# A nanobody against a Fis family transcriptional regulator from Paraburkholderia saeva

Target, Fis family transcriptional regulator: MSVSRSIHHAAPVVRALHARAGVMMLPRQAADALSLRYHLSLAVLDAGHGSHHHLSYVTQILMLTYVLVEAGYGEYPSAEFLSAMNGASAAFARGQQAGEWFLERETADRFAAILMLHDQQLLSVPVADIAIASDRAAAMSGM

Starting nanobody, numbered like the target by simple position in the chain: QVQLVESGGGLVQPGRSLRLSCAASGYTISLFRVAWYRQAPGKQRELVASINSNGGTNYADSVKGRFTISRDNGKNTVYLQMNSLKPEDTAVYYCNVSFGDYWGQGTQVTVSS

All structures and binding outcomes described here are computed by a model, and none should be read as an experimental finding.

## Step 1: Tyr27Ser/Ser98Gln

The parent, meaning the best design so far, is here the starting nanobody. In its CDR1, Tyr27 packs against the target's Leu82. In CDR3, the side chain of Ser98 hydrogen-bonds to the backbone of the target's Met140 and also packs there. The step shortens the first residue and lengthens the second.

The double mutant is much less likely to bind, by the model, and the parent stays. The model finds no reliable placement for it, so there are no new contacts to read. Losing an aromatic ring at 27 and adding bulk at 98 may both hurt, but the pair cannot be separated.

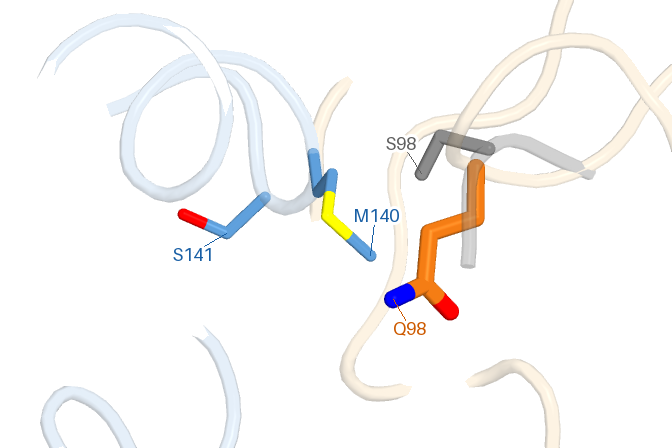
Ser98Gln in close-up, laid onto the parent's pose, with the old side chain gray, the new one orange and the target's Met140 and Ser141 blue. In every panel, a dashed line is a polar contact in that particular model; a bond that most other predictions lack is treated as absent in the text.

## Step 2: Asn52Arg

Asn52, in CDR2, packs on the target's Gly142, and its side chain hydrogen-bonds to that glycine's backbone. Arginine is longer and positively charged.

This mutation is predicted to be harmless, with binding about the same, and the parent is kept. Arg52 still packs on Gly142 but no longer makes the hydrogen bond. The remaining packing is probably enough to compensate.

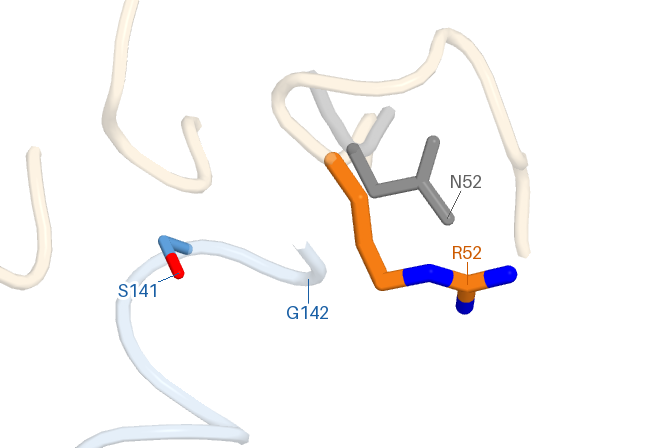
Asn52Arg in close-up beside the target's Ser141 and Gly142.

## Step 3: Ser98Ile/Gly100Arg

Two CDR3 residues change. Ser98 has the Met140 contacts described in step 1, while Gly100 only grazes the target's Tyr66. Isoleucine brings a larger, greasy side chain, and arginine a long, charged one.

The model predicts a strongly harmful effect, so the parent is unchanged. No dependable pose emerges for the variant. A charge at 100, near the target's hydrophobic residues, is a likely problem, though the bulk at 98 could contribute as well.

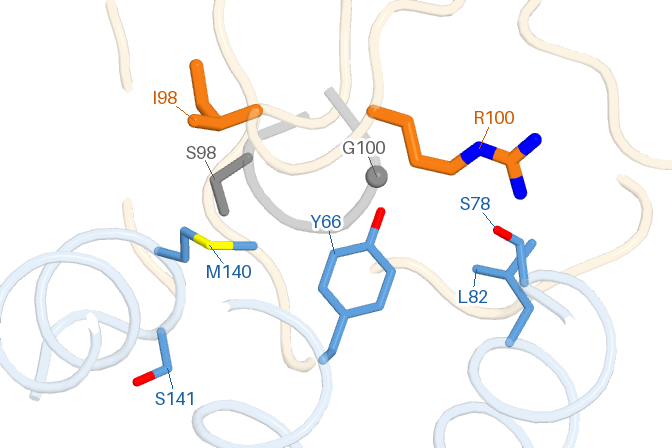
Ser98Ile and Gly100Arg in close-up, with the target's Tyr66, Ser78, Leu82, Met140 and Ser141.

## Step 4: Thr28Ser/Arg33Lys/Ser98Ala/Gly100Phe

In CDR1, Thr28 packs on the target's Ser89 and its backbone hydrogen-bonds to Asn86, while Arg33 pairs backbone to backbone with Met140. In CDR3, Ser98 and Gly100 are as before.

Together the four mutations are predicted to improve binding, and the variant becomes the new parent. The pose shifts. Phe100 now packs on the target's Phe81 and Leu82, and Lys33 keeps its backbone pairing while packing on Met140 and Ser141. Ser28 keeps the Asn86 bond and adds one to Ser89. Ala98 gives up its hydrogen bond but still packs on Met140. The new aromatic surface at 100 is a plausible source of the gain, but no single mutation can be credited.

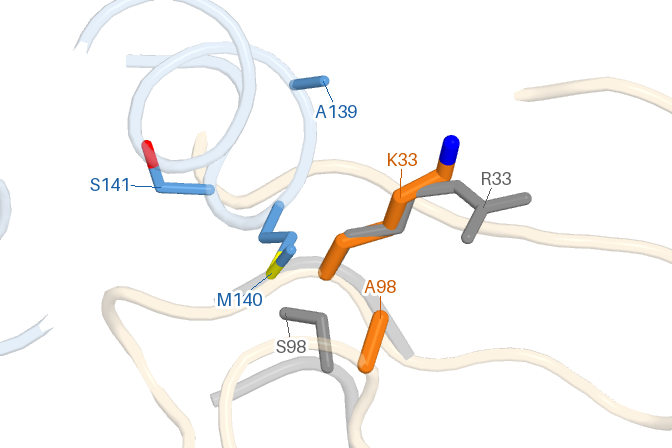
Arg33Lys and Ser98Ala in close-up, with the old binder laid onto the new pose, near the target's Ala139, Met140 and Ser141.

## Step 5: Tyr27His/Leu31Gly/Phe32Trp/Phe99Ile

Four hydrophobic contact residues change at once. In the parent, Tyr27 packs on the target's Leu82; Leu31 on Met85, Ala88, Ser89 and Phe92; Phe32 on Met63 and Met85; and Phe99, in CDR3, on Met63, Val67, Phe81 and Met140.

By the model, this variant is much less likely to bind, and it is dropped. Its position on the target is left unresolved. Glycine at 31 and isoleucine at 99 both reduce the hydrophobic surface on offer, which may explain the fall, though the share of each mutation is unknown.

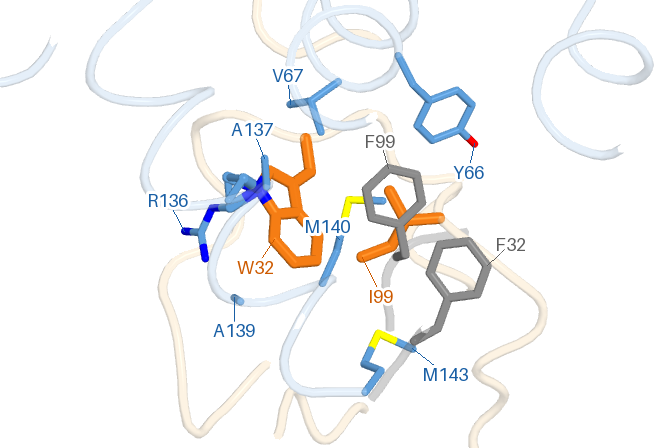
Phe32Trp and Phe99Ile in close-up, with the target's Tyr66, Val67, Arg136, Ala137, Ala139, Met140 and Met143.

## Step 6: Asn52Gly

Position 52 is tested again, this time by removing the side chain. In the current parent, Asn52 only packs on the target's Gly142.

Predicted binding is essentially unchanged, and the parent stays in place. Gly52 makes only slight contact with Ser141 and Gly142. Nearby, the binder's Lys33 and Asn54 gain backbone pairings with Ser141 and Gly142 respectively, and the Ser53 side chain bonds to the backbone of Gly142. These gains may offset the lost packing.

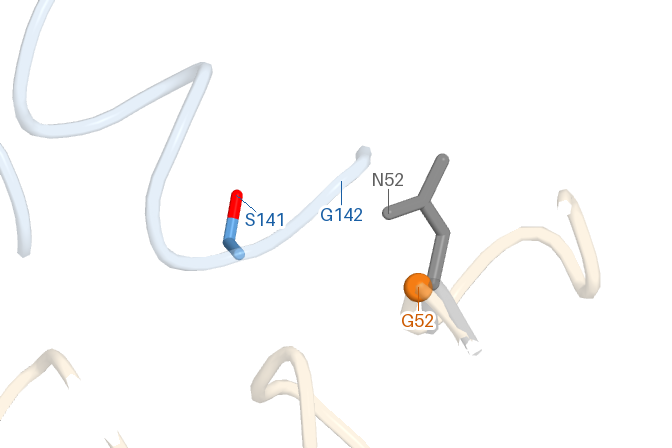
Asn52Gly in close-up beside the target's Ser141 and Gly142.

## Step 7: Phe32Ala/Asn52Arg

Phe32 packs on the target's Met63 and Met85, and Asn52 on Gly142. The step trims the first to a methyl group and brings arginine back to the second.

The pair is predicted to be helpful, and it becomes the new parent. Arg52 packs on Gly142, while Ala32 hardly contacts the target. The pose shifts again: the binder's Val2 reaches Leu82, the Gly26 backbone bonds to Asn86, and Asn54 pairs with the Gly142 backbone. In exchange, Phe99 loses Val67 and Phe81, and Ser53 loses a side-chain bond to Ser141. Since Asn52Arg was neutral alone in an earlier parent, the smaller residue at 32 is the likelier source of the gain, perhaps by letting the binder resettle.

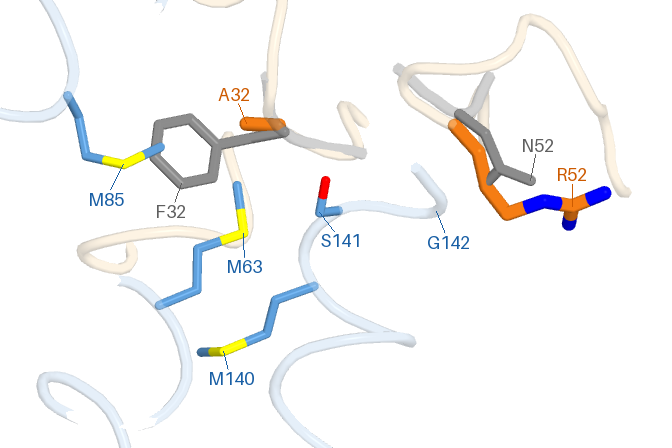
Phe32Ala and Asn52Arg in close-up, with the target's Met63, Met85, Met140, Ser141 and Gly142.

## Step 8: Gly26Asp/Tyr27Leu/Ser28Asp/Ser30Thr

All four mutations fall in CDR1. The backbones of Gly26 and Ser28 bond to the target's Asn86, Ser28 and Ser30 both hydrogen-bond to Ser89, and Tyr27 packs on Leu82.

Binding is predicted to be badly impaired, and the parent remains. The model gives no trustworthy arrangement of this variant. Two new negative charges in a stretch that was neutral may be the cause, but the other mutations cannot be cleared.

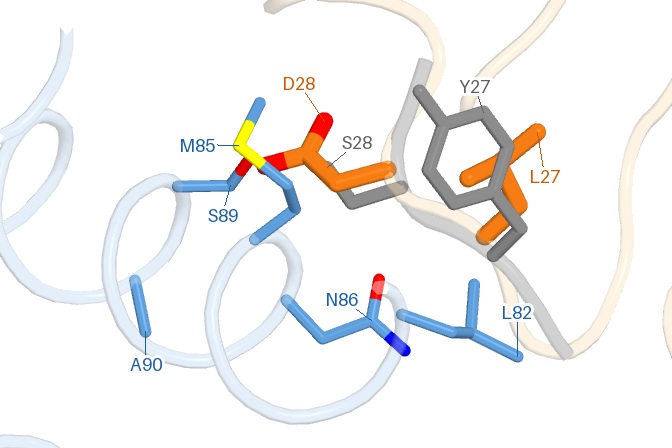
Tyr27Leu and Ser28Asp in close-up, laid onto the parent's pose, with the target's Leu82, Met85, Asn86, Ser89 and Ala90.

## Step 9: Asn54Asp/Phe100His

Asn54, in CDR2, packs on the target's Gly142 and bonds to its backbone through both its own backbone and its side chain. Phe100 packs on Tyr66, Phe81, Leu82 and Met85.

The double mutant is much less likely to bind, by the model, and is not carried forward. Where it would sit is unclear. Histidine is more polar than phenylalanine and so suits this hydrophobic patch less well, but the new charge at 54 may matter just as much.

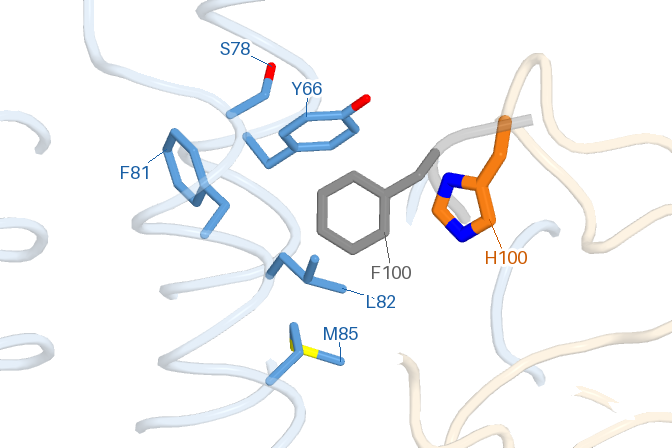
Phe100His in close-up, laid onto the parent's pose, with the target's Tyr66, Ser78, Phe81, Leu82 and Met85.

## Step 10: Gly26Trp/Tyr27Phe/Phe100Tyr/Tyr102Phe

Gly26 bonds to the target's Asn86 through its backbone, Tyr27 packs on Leu82, and Phe100 covers the same four residues as in step 9. Tyr102, also in CDR3, only brushes Leu82. Three of the swaps add or remove just a hydroxyl group; the fourth puts tryptophan in place of glycine.

The set is predicted to be very harmful, and the parent holds. No settled pose is available to explain why. The large jump in size at 26 is one suspect, unproven in this company.

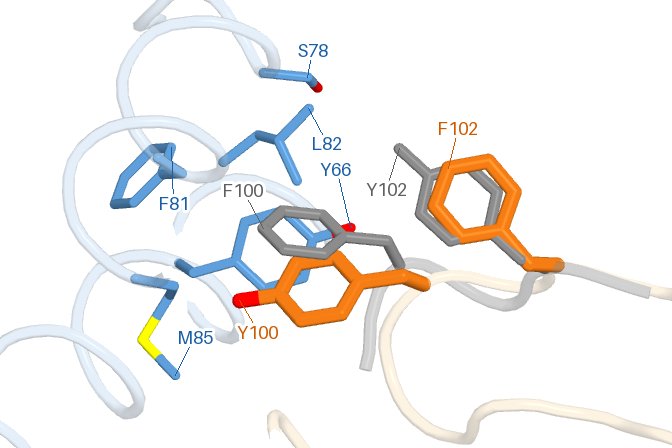
Phe100Tyr and Tyr102Phe in close-up, laid onto the parent's pose, with the target's Tyr66, Ser78, Phe81, Leu82 and Met85.

## Step 11: Ser30Asn/Phe100Ile

Ser30 hydrogen-bonds to the target's Ser89, and Phe100 packs on Tyr66, Phe81, Leu82 and Met85. Isoleucine stays hydrophobic but has no ring.

Predicted binding drops sharply, leaving the parent as it was. The variant's contacts cannot be modelled with confidence. The patch may need the breadth of an aromatic ring, although the change at 30 could also be to blame.

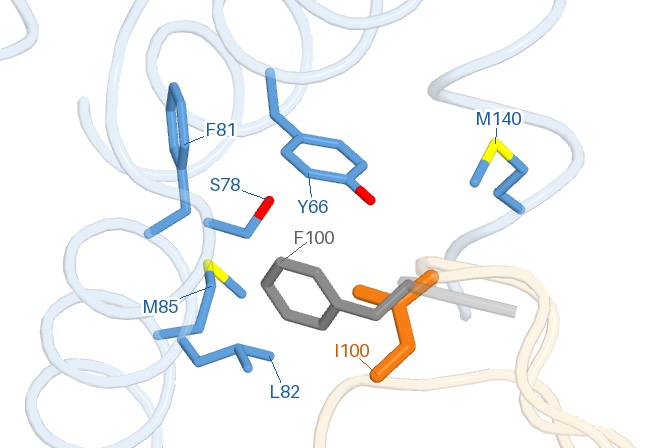
Phe100Ile in close-up, with the target's Tyr66, Ser78, Phe81, Leu82, Met85 and Met140.

## Step 12: Ser28Ala/Ser53Asp

Ser28 bonds to the target's Asn86 through its backbone and also to Ser89. Ser53, in CDR2, pairs backbone to backbone with Ser141. One mutation removes a hydroxyl group, and the other adds a negative charge.

The model rates this pair as far less likely to bind, and the parent is retained. It offers no firm pose. Either the lost hydroxyl or the added charge could be responsible.

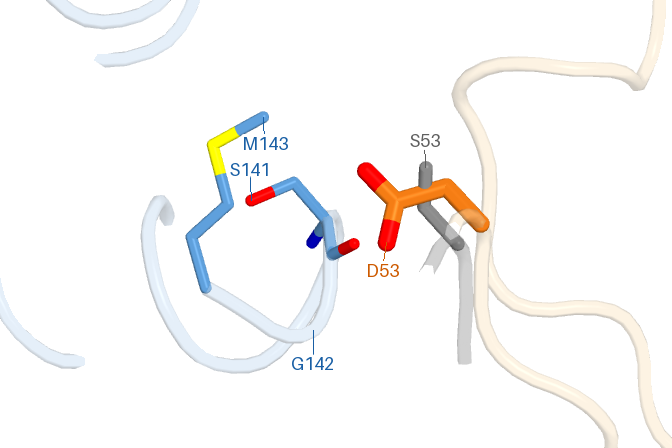
Ser53Asp in close-up, with the target's Ser141, Gly142 and Met143.

## Step 13: Ser53Tyr

Here position 53 changes alone, from a small residue whose backbone pairs with the target's Ser141 to a large aromatic one.

The mutation is predicted to be severely harmful, and the parent stays. Tyr53 packs on the target's Met143, but the Ser141 pairing is gone. So are the bond from the Leu31 backbone to Ser141 and both Asn54 bonds to Gly142. The bulk of tyrosine probably disturbs this hydrogen-bonded region, and one new hydrophobic contact does not make up for it.

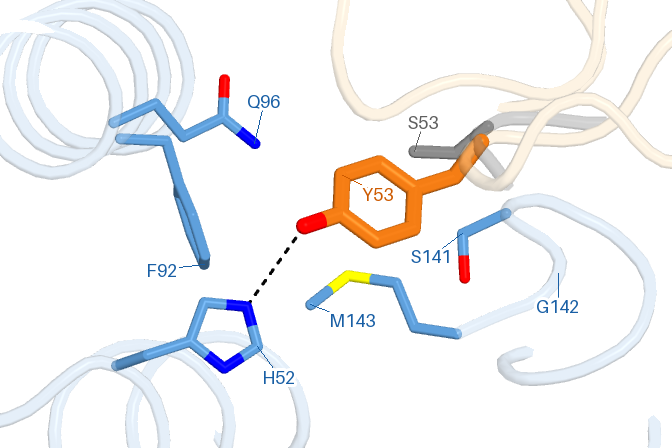
Ser53Tyr in close-up, with the target's His52, Phe92, Gln96, Ser141, Gly142 and Met143.

## Step 14: Leu31Ile/Ser53Arg/Phe99Leu/Phe100Leu

Leu31 packs on the target's Met63, Met85, Ala88, Ser89, Phe92 and Met143, and its backbone bonds to Ser141. Ser53 pairs with Ser141. Phe99 packs on Met63, Tyr66, Met85 and Met140, next to Phe100 on its usual patch.

This combination is much less likely to bind, by the model, and is set aside. Its pose is too uncertain to interpret. Losing two aromatic rings and adding a bulky charge at 53 are both reasonable explanations.

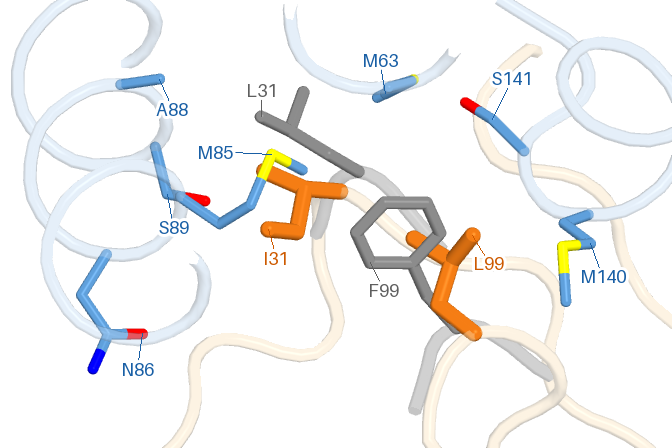
Leu31Ile and Phe99Leu in close-up, laid onto the parent's pose, with the target's Met63, Met85, Asn86, Ala88, Ser89, Met140 and Ser141.

## Step 15: Ser28Ala

The CDR1 half of step 12 is now tried by itself. Ser28 bonds to the target's Asn86 through its backbone and also to Ser89.

Alone, the mutation is predicted to improve binding, and it is carried forward. The backbone of Ala28 bonds to both Asn86 and Ser89, and the residue packs on Asn86. The hydroxyl group therefore seems dispensable. The result also suggests that Ser53Asp caused the failure in step 12.

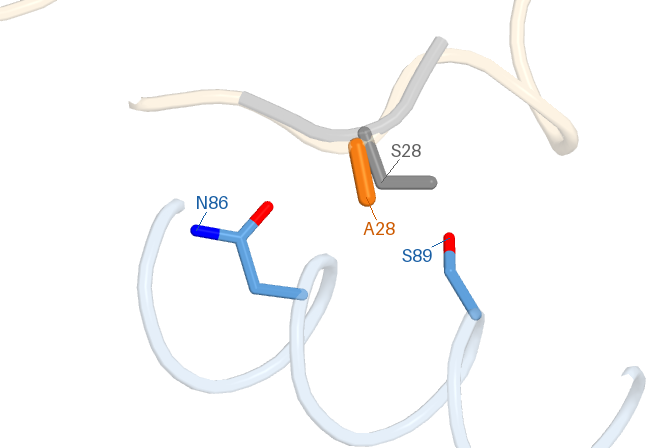
Ser28Ala in close-up beside the target's Asn86 and Ser89.

## The best design

The variant from step 15 is the overall best, and it is predicted to be much more likely to bind than the starting nanobody. It differs from the start by Thr28Ala/Phe32Ala/Arg33Lys/Asn52Arg/Ser98Ala/Gly100Phe.

Final nanobody: QVQLVESGGGLVQPGRSLRLSCAASGYAISLAKVAWYRQAPGKQRELVASIRSNGGTNYADSVKGRFTISRDNGKNTVYLQMNSLKPEDTAVYYCNVAFFDYWGQGTQVTVSS

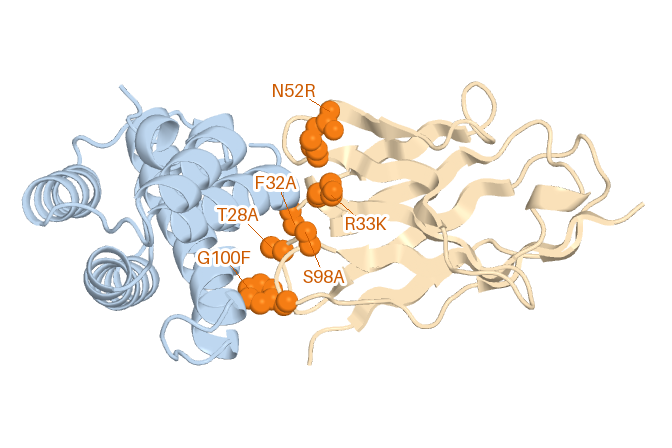
The whole final complex, with the target pale blue, the binder pale orange and the side chains that differ from the start shown as orange spheres.

## What this target wants from a binder

The predictions favor a hydrophobic core framed by backbone hydrogen bonds. Phe99 and Phe100 in CDR3 carry much of that core, covering the target's Met63, Tyr66, Phe81, Leu82, Met85 and Met140. Keep both aromatic: every replacement tried in the improved designs fails, though always alongside other mutations. Leu31 adds hydrophobic contact with Ala88 and Phe92, and Tyr27 with Leu82; their replacements also fail only in company.

Small residues are favored elsewhere. Alanine works at 98, where glutamine and isoleucine appear in failed pairs. Alanine also suits 28, the clearest single gain, and probably 32. Position 53 should stay serine: tyrosine is harmful alone, aspartate is probably harmful, and arginine fails within a larger set.

Position 52 is forgiving, accepting asparagine, glycine or arginine. Lys33 sits in an improved set, but its own effect is untested. Asn54 is best kept for its bonds to Gly142. Above all, avoid bulk at 53, and be wary of negative charge in CDR1 and CDR2 and of polar or charged residues at 100.